Substitutions in a nanobody against a halobacterial protein

The target is the Halobacterial output domain-containing protein from Halobacteria.

Target sequence: MERELQPSVAVVEAVARAEGTDPMALDPSLYRAIDPDALDRLVESADEELTVEFTFAGYTVRVDGFGDVTLSPSDRTSGSSNQPKRSCNGVR

Starting nanobody, numbered sequentially along the chain: QVQLQESGGGLVQPGGSLRLSCAASGTLVSKLINGWYRQAPGKERELVASIWSRDNTRYAESVEGRFTISRDNVKNTLYLQMNSLKPEDTAMYYCRDELYDSWGQGTQVTVSS

Predicted starting complex, target first:
Amino acid sequence: MERELQPSVAVVEAVARAEGTDPMALDPSLYRAIDPDALDRLVESADEELTVEFTFAGYTVRVDGFGDVTLSPSDRTSGSSNQPKRSCNGVR
Amino acid sequence: QVQLQESGGGLVQPGGSLRLSCAASGTLVSKLINGWYRQAPGKERELVASIWSRDNTRYAESVEGRFTISRDNVKNTLYLQMNSLKPEDTAMYYCRDELYDSWGQGTQVTVSS
């Protein structure tokens, strides 16, 4: 059976594909850029004319009302050299 | 929002098997990007297995062919089947969700004769 991808999952997988990396290995997590549940609910409730745009992992991410994801690069690489820290949602 | 709880760890002899479970609440496991990590004493936490959309998976080389990650959408549970266990697999095992960076409390696996 096919499952419909949530917009939040589609965003992470699109970025992982662009980076050539395991989706689990992305840092920072999507939650640091946008609430995944809020994104999913917004897109699910929207008509075709919605567009959501935000920065994540060094990309400008655009999600339309169909849940289609478009990436364009920001002017720097994402990531592990940025200062987003995991202290507020790090569990050790 | 997402809460994860592991179970199924224990003491096992080399060559034995265990299946770890990670019960999820707050959302469906089919809507997440999940993985299992482990941390042995004095070592850094390492990604062992991951699973994402359409049940795509990836494994660390040290466990490939021996471990299998899966999920059950009816029970809303992530699994790690661990076969042919070695003393080097002794560690605290954690499940994690990438979207929210949520971690379970961990379950201990000890492989000893």
């Amino acid at each position: 059976m096919e499952r419909e991808l949530q917009p939040s999952v589609a965003v992470v997988e699109a970025v992982a594909r662009a980076e050539g990396t395991d989706p689990m290995a992305l840092d920072p997590s999507l939650y640091r850029a946008i609430d995944p549940d809020a994104l999913d609910r917004l897109v699910e409730s929207a008509d075709e004319e919605l567009t959501v745009e935000f920065t994540f992992a060094g990309y400008t991410v655009r999600v339309d009302g169909f849940g289609d994801v478009t990436l364009s690069p920001s002017d720097r690489t994402s990531g592990s050299s940025n200062q987003p820290k995991r202290s507020c949602n790090g569990v050790r | 929002q997402v809460q994860l709880q592991e179970s199924g760890g224990g003491l096992v002899q080399p060559g034995g098997s265990l299946r770890l479970s990670c019960a999820a609440s707050g959302t469906l496991v089919s809507k997440l990007i999940n993985g299992w990590y482990r941390q042995a004493p004095g070592k850094e936490r390492e990604l062992v297995a991951s699973i994402w959309s359409r049940d795509n998976t990836r494994y660390a080389e040290s466990v490939e062919g021996r471990f299998t990650i899966s999920r059950d959408n009816v029970k809303n549970t992530l699994y790690l089947q661990m076969n042919s266990l070695k003393p080097e697999d002794t560690a605290m095992y954690y499940c994690r969700d990438e979207l929210y960076d949520s971690w379970g409390q961990g379950t201990q696996v000890t492989v000893s004769s």

All structures and binding effects here are computed, and only experiments could confirm them.

The first variant carries G35S in CDR1, where the glycine lightly brushes the target's Met24. Relative to the starting sequence, G35S makes the predicted interaction much weaker, and it is discarded. No reliable model of the complex emerges, so contacts cannot explain the loss, though there may be no room for a side chain here.

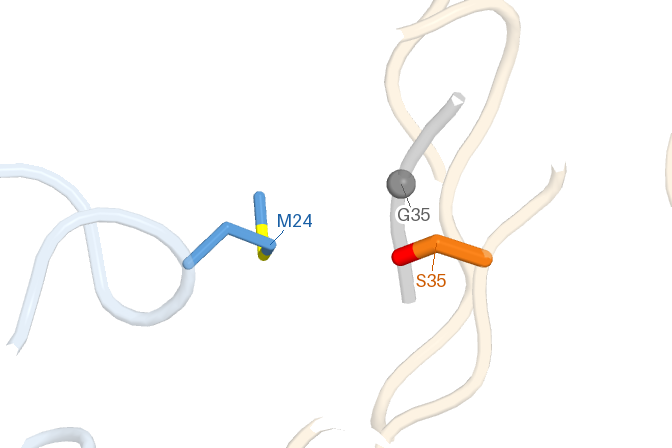
G35S beside target Met24, with the old side chain in gray, the new one in orange and target residues in blue. These views use one predicted model apiece and draw its polar contacts as dashes; the description keeps to bonds found in a majority of the models.

S53G changes a CDR2 serine that hydrogen bonds to the target's Glu13 through both backbone and side chain. For this variant, the interface is predicted to bind better. Gly53 gives up both bonds and only grazes target Leu5 and Val9, while the binder's Tyr100 gains a hydrogen bond to target Asp35. Glycine's flexibility may let the nanobody settle more comfortably. S53G enters the parent sequence, the best design so far, on which new variants are built.

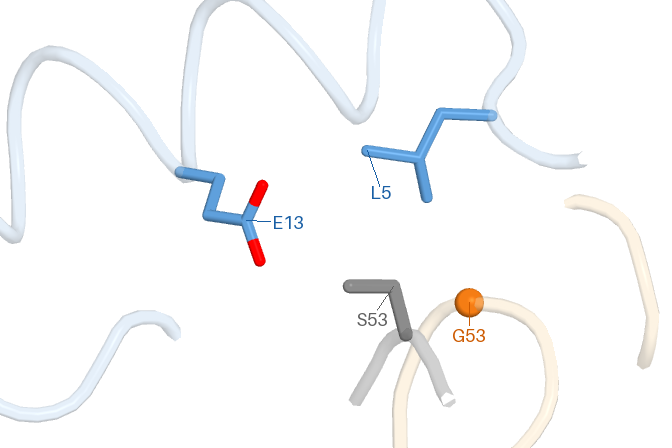
S53G with target Leu5 and Glu13.

I33V and N34L come together in CDR1. Ile33 rests against the target's Val9, Val12, Pro23 and Met24, while Asn34 just reaches Met24. As a result of the pair, predicted affinity increases. Val33 keeps the same nonpolar partners, Leu34 remains peripheral, and the binder's Tyr100 loses its bond to Asp35. A smaller hydrophobe may fit better, or leucine may steady the loop, but the effects cannot be separated. Both join the parent sequence.

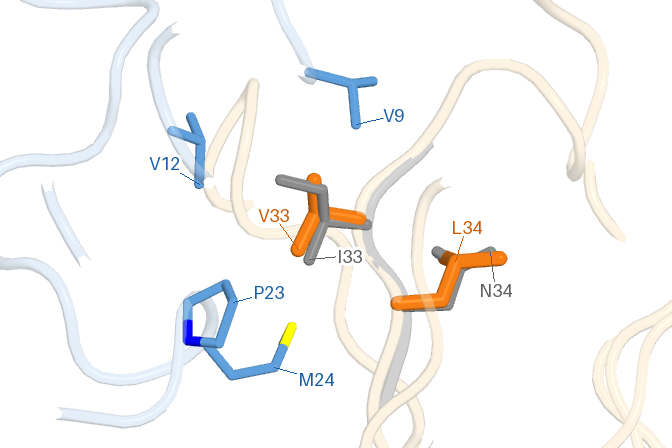
I33V and N34L with target Val9, Val12, Pro23 and Met24.

L99Q replaces a CDR3 leucine that contacts target Val12, Leu30 and Pro36 and pairs backbone to backbone with Tyr31. Relative to the parent sequence, it makes the modelled interaction weaker. Gln99 retains Pro36 and Tyr31 and adds a backbone bond with Leu30, but no longer packs against Val12 or Leu30. That lost nonpolar contact probably outweighs the added hydrogen bonding, and Leu99 stays.

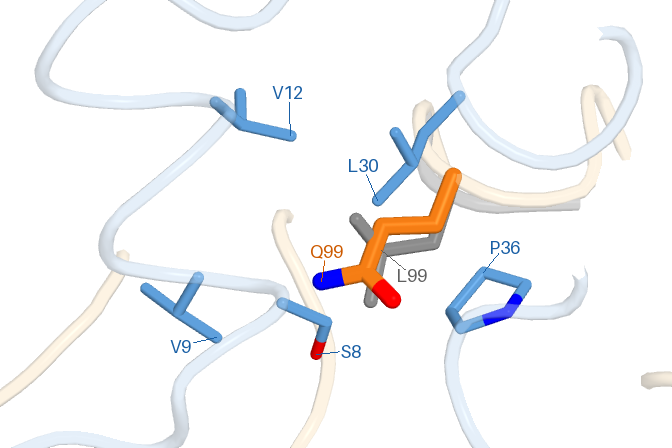
L99Q with target Ser8, Val9, Val12, Leu30 and Pro36.

The next variant combines V33N with R96F. Val33 sits on the target's nonpolar helical patch, while Arg96 in CDR3 lies against target Met24 and hydrogen bonds to its backbone and to Ser29. This interface is predicted to bind far worse, and no dependable bound structure results. Burying a polar amide and removing arginine's hydrogen bond donors could each be costly. Neither substitution is kept.

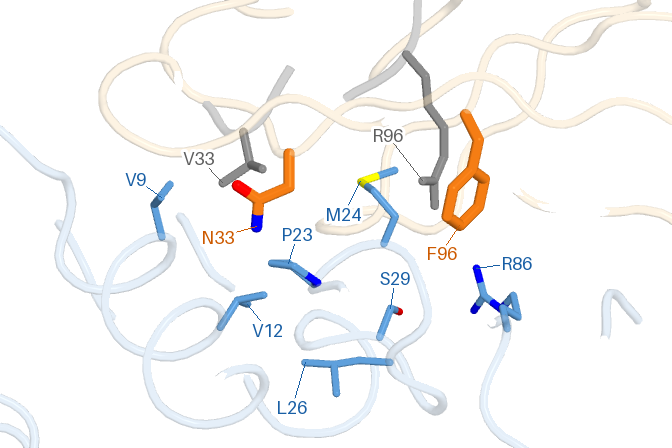
V33N and R96F with target residues including Val9, Val12, Pro23, Met24 and Ser29.

W52M is paired with D101Q. Trp52 in CDR2 lies against target Glu13 and Pro23 and hydrogen bonds to Glu13, while Asp101 in CDR3 skims Ser29. With these substitutions, computed affinity falls sharply. Met52 keeps the packing and adds target Val9, but lacks the hydrogen bond. Gln101 contacts target Ser29 and bonds to Arg32, yet the binder's Arg96 and Glu98 both lose their bonds to Ser29. Either site could be responsible, and the parent sequence stands.

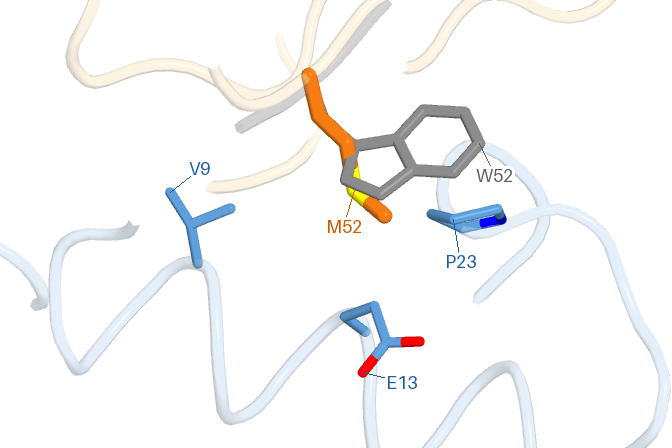
W52M with target Val9, Glu13 and Pro23.

K31Q and N56H alter a CDR1 lysine that touches target Gln6 and a CDR2 asparagine that hydrogen bonds to target Glu13. Together they make the predicted interaction neither appreciably stronger nor weaker. Gln31 still meets Gln6, while His56 hardly reaches Glu13, suggesting that neither the lysine's charge nor the asparagine's bond is essential. The pair is not carried forward.

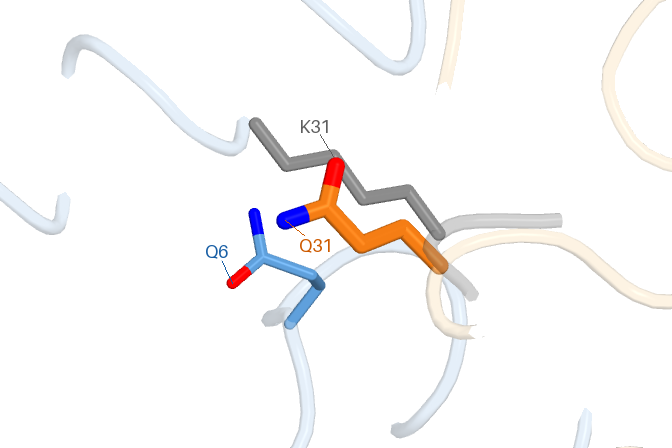
K31Q with target Gln6.

E98W changes a CDR3 glutamate that lies against target Met24 and Ser29 and bonds to Ser29 through its own backbone. For this variant, modelled binding is much worse. Trp98 spreads across target Val12, Met24, Leu26, Pro28, Ser29, Leu30 and Phe56 and bonds to the Leu26 backbone. However, its Ser29 bond disappears, as does the bond from the binder's Arg96 to Met24. The indole seems to find a largely hydrophobic pocket but to dislodge its neighbors on entering. It is rejected.

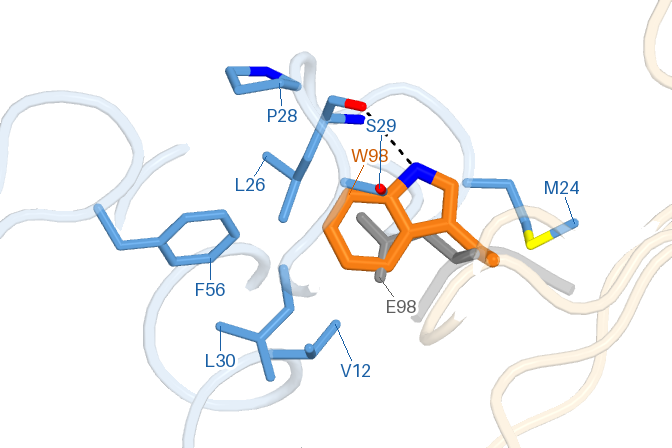
E98W with target Val12, Met24, Leu26, Pro28, Ser29, Leu30 and Phe56.

L99V and D101Y replace the leucine lying on target Val12, Leu30 and Pro36 and the aspartate near target Ser29. As a result, expected affinity decreases greatly. Val99 keeps Pro36 and the Tyr31 backbone bond but appears too short to reach Val12 and Leu30. Tyr101 settles against Ser29, and its own effect is unclear. Both are dropped.

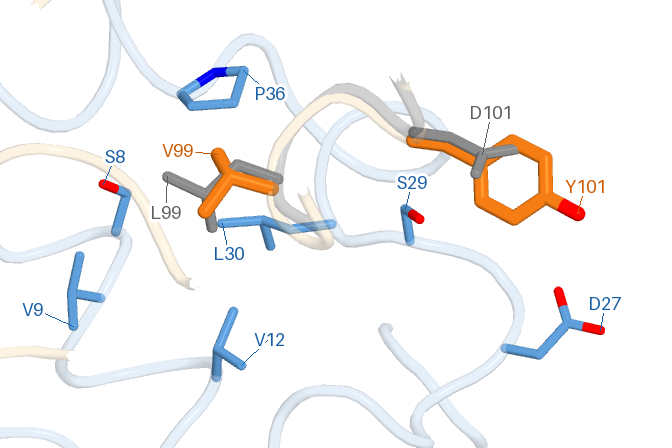
L99V and D101Y with target residues including Val12, Ser29, Leu30 and Pro36.

K31H and W52K revisit the lysine beside target Gln6 and the tryptophan on target Glu13 and Pro23. Relative to the parent sequence, they make the computed interaction far weaker and are set aside. His31 still touches Gln6, and Lys52 keeps both neighbors but forms no hydrogen bond to Glu13, despite its complementary charge. Losing the rigid indole is a plausible cause, although that change is not isolated.

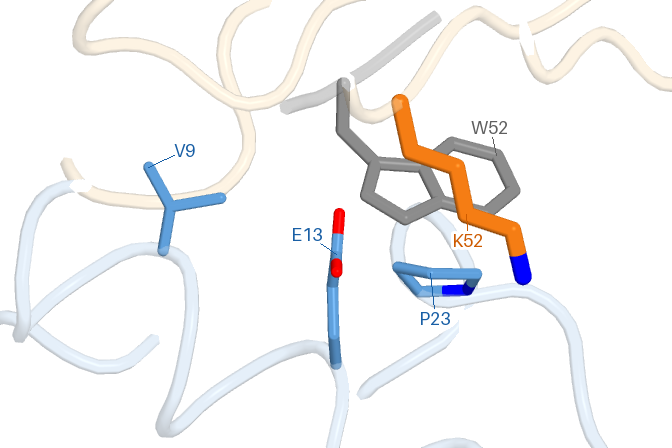
W52K with target Val9, Glu13 and Pro23.

E98L comes with Y100L in CDR3. Glu98 contacts target Met24 and Ser29, while Tyr100 leans on target Tyr31 and Pro36 and bonds to the Asp37 backbone. The resulting interface is predicted to bind much worse. Leu98 reaches target Val12 but loses the Ser29 bond, and Leu100 retains only Pro36. The added hydrophobic contact probably cannot repay these losses, and the parent sequence is unchanged.

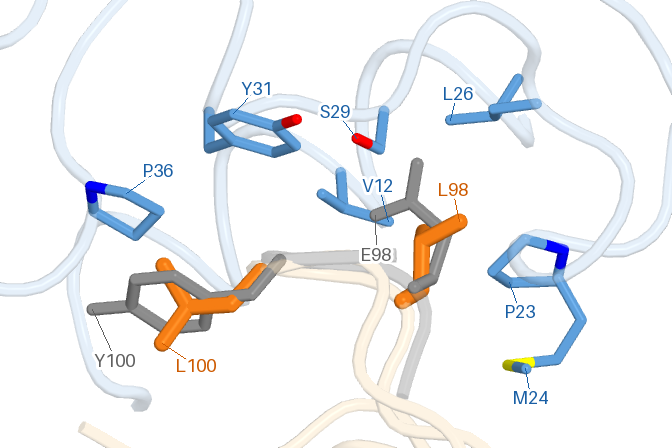
E98L and Y100L with target residues including Val12, Met24, Ser29, Tyr31 and Pro36.

G35Q and L99Y enlarge the glycine near target Met24 and the leucine on target Val12, Leu30 and Pro36. Predicted affinity drops steeply, and the pair is discarded. The nanobody cannot be placed reliably on the target. This echoes G35S and is consistent with crowding at position 35, though the tyrosine may also contribute.

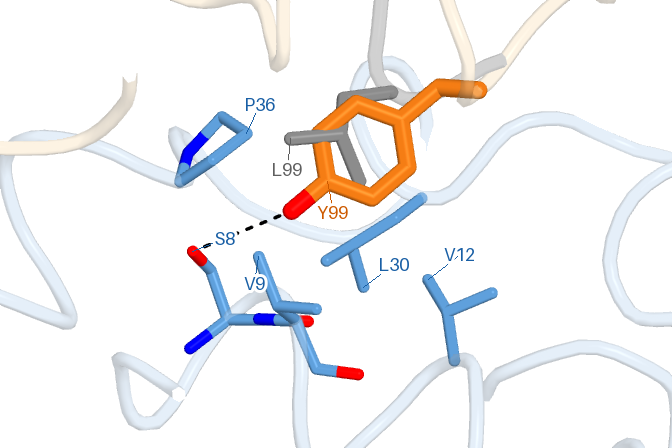
L99Y with target Ser8, Val9, Val12, Leu30 and Pro36.

R58L replaces a CDR2 arginine resting against target Asp22. It leaves the predicted interaction about as strong as that of the parent sequence. Leu58 makes the same contact, suggesting that the opposite charges contribute little here. Arg58 is retained.

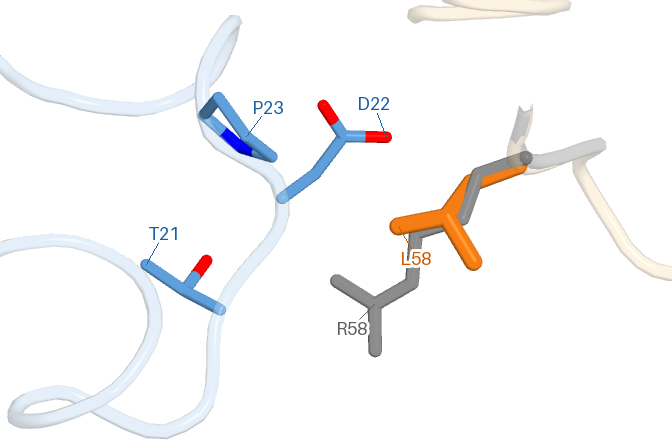
R58L with target Thr21, Asp22 and Pro23.

E98K and L99Y change adjacent CDR3 residues, the first contacting target Met24 and Ser29 and the second Val12, Leu30 and Pro36. For this variant, computed binding is far worse. Lys98 bonds to the target backbone at Leu26, and Tyr99 does so at Ser8 and Val9. Meanwhile, the binder's Arg96 loses its bonds to Met24 and Ser29, and its Val33 leaves Val9. The longer side chains may gain their contacts by displacing established ones. Neither is kept.

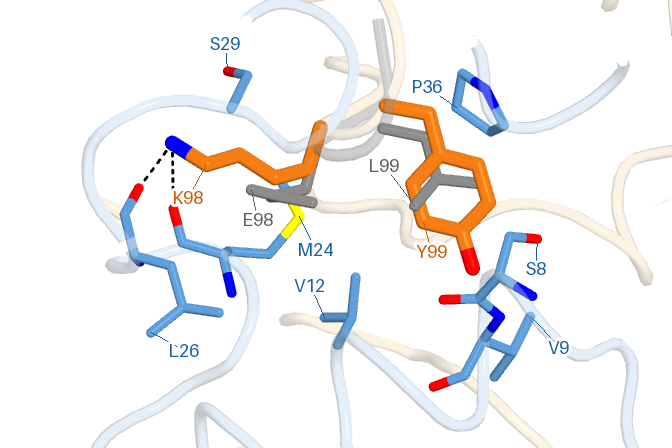
E98K and L99Y with target residues including Ser8, Val9, Met24, Leu26 and Ser29.

V33S and D101N alter the valine on target Val9, Val12, Pro23 and Met24 and the aspartate bordering target Ser29. As a result, modelled affinity decreases sharply. Ser33 makes only faint contact, Asn101 stays marginal, and the binder's Leu99 loses target Leu30. As with V33N, a polar residue facing a nonpolar patch is the likely problem, though neither was tried alone. The parent sequence remains in place.

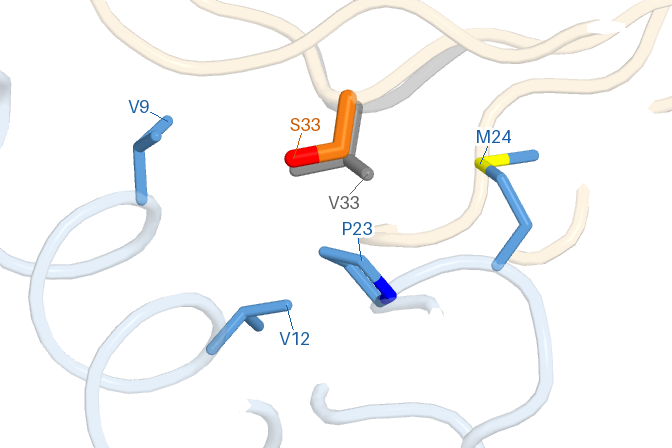
V33S with target Val9, Val12, Pro23 and Met24.

E98F and L99Q replace the glutamate on target Met24 and Ser29 and the leucine on target Val12, Leu30 and Pro36. Relative to the parent sequence, they make the predicted interaction stronger, and both are adopted. Phe98 occupies the same pocket as tryptophan, but its backbone bond to Ser29 survives, as does the bond from the binder's Arg96 to Met24. Gln99 hydrogen bonds to target Ser8, and Tyr100 regains target Asp35, although Val33 now packs only against Val12. Because L99Q alone is unfavorable in the same parent sequence, the gain depends on E98F. Phenylalanine probably takes over the covering of Val12 and Leu30, freeing position 99 to be polar.

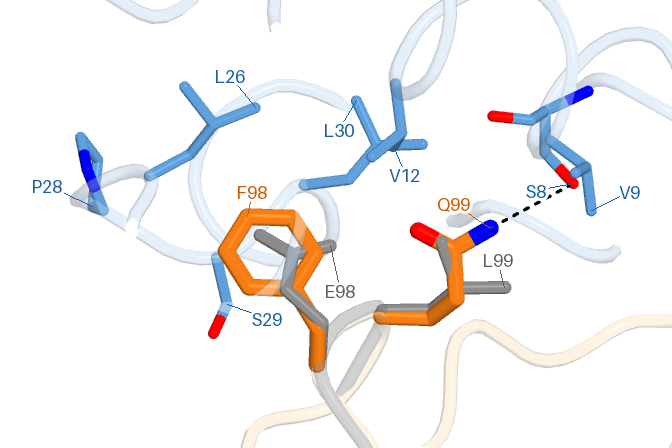
E98F and L99Q with target Ser8, Val9, Val12, Leu26, Pro28, Ser29 and Leu30.

The best design overall carries I33V, N34L, S53G, E98F and L99Q. Its interface is modelled with confidence, and it is predicted to bind far better than the starting nanobody.

Final sequence: QVQLQESGGGLVQPGGSLRLSCAASGTLVSKLVLGWYRQAPGKERELVASIWGRDNTRYAESVEGRFTISRDNVKNTLYLQMNSLKPEDTAMYYCRDFQYDSWGQGTQVTVSS

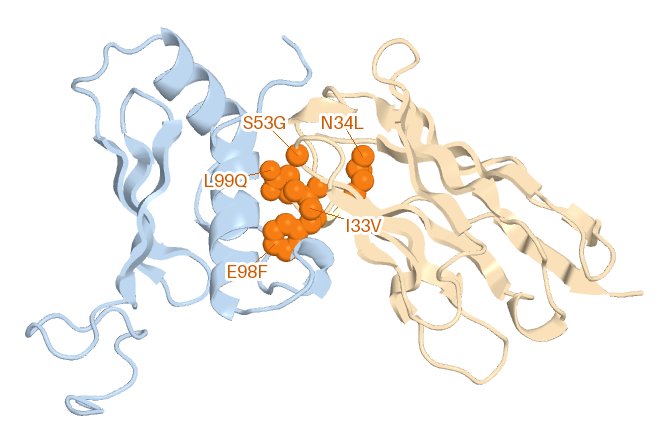
The whole final complex, with the target in pale blue, the binder in pale orange and side chains that differ from the start as orange spheres.

Against this target, the predictions favor an interface carried largely by CDR3. Phenylalanine at position 98 fills the pocket lined by target Val12, Met24, Leu26, Pro28, Leu30 and Phe56. Position 99 pairs with the target's Tyr31 backbone and accepts glutamine alongside Phe98, but does best as leucine alongside Glu98. The favored designs also keep Arg96 bonded to the target's Met24 backbone, Tyr100 against target Tyr31 and Pro36, and Trp52 on target Glu13 and Pro23, although these three were only replaced in double variants.

Elsewhere on the binder, the predictions favor a small hydrophobe at position 33, introduced with leucine at 34, and glycine at 35 and 53, while 31, 56 and 58 show some tolerance. They disfavor polar residues at 33, side chains at 35, tryptophan at 98 and, in the combinations tried, valine or tyrosine at 99. Extra contacts appear to be a poor trade when they cost the hydrogen bond to the target's Met24 backbone.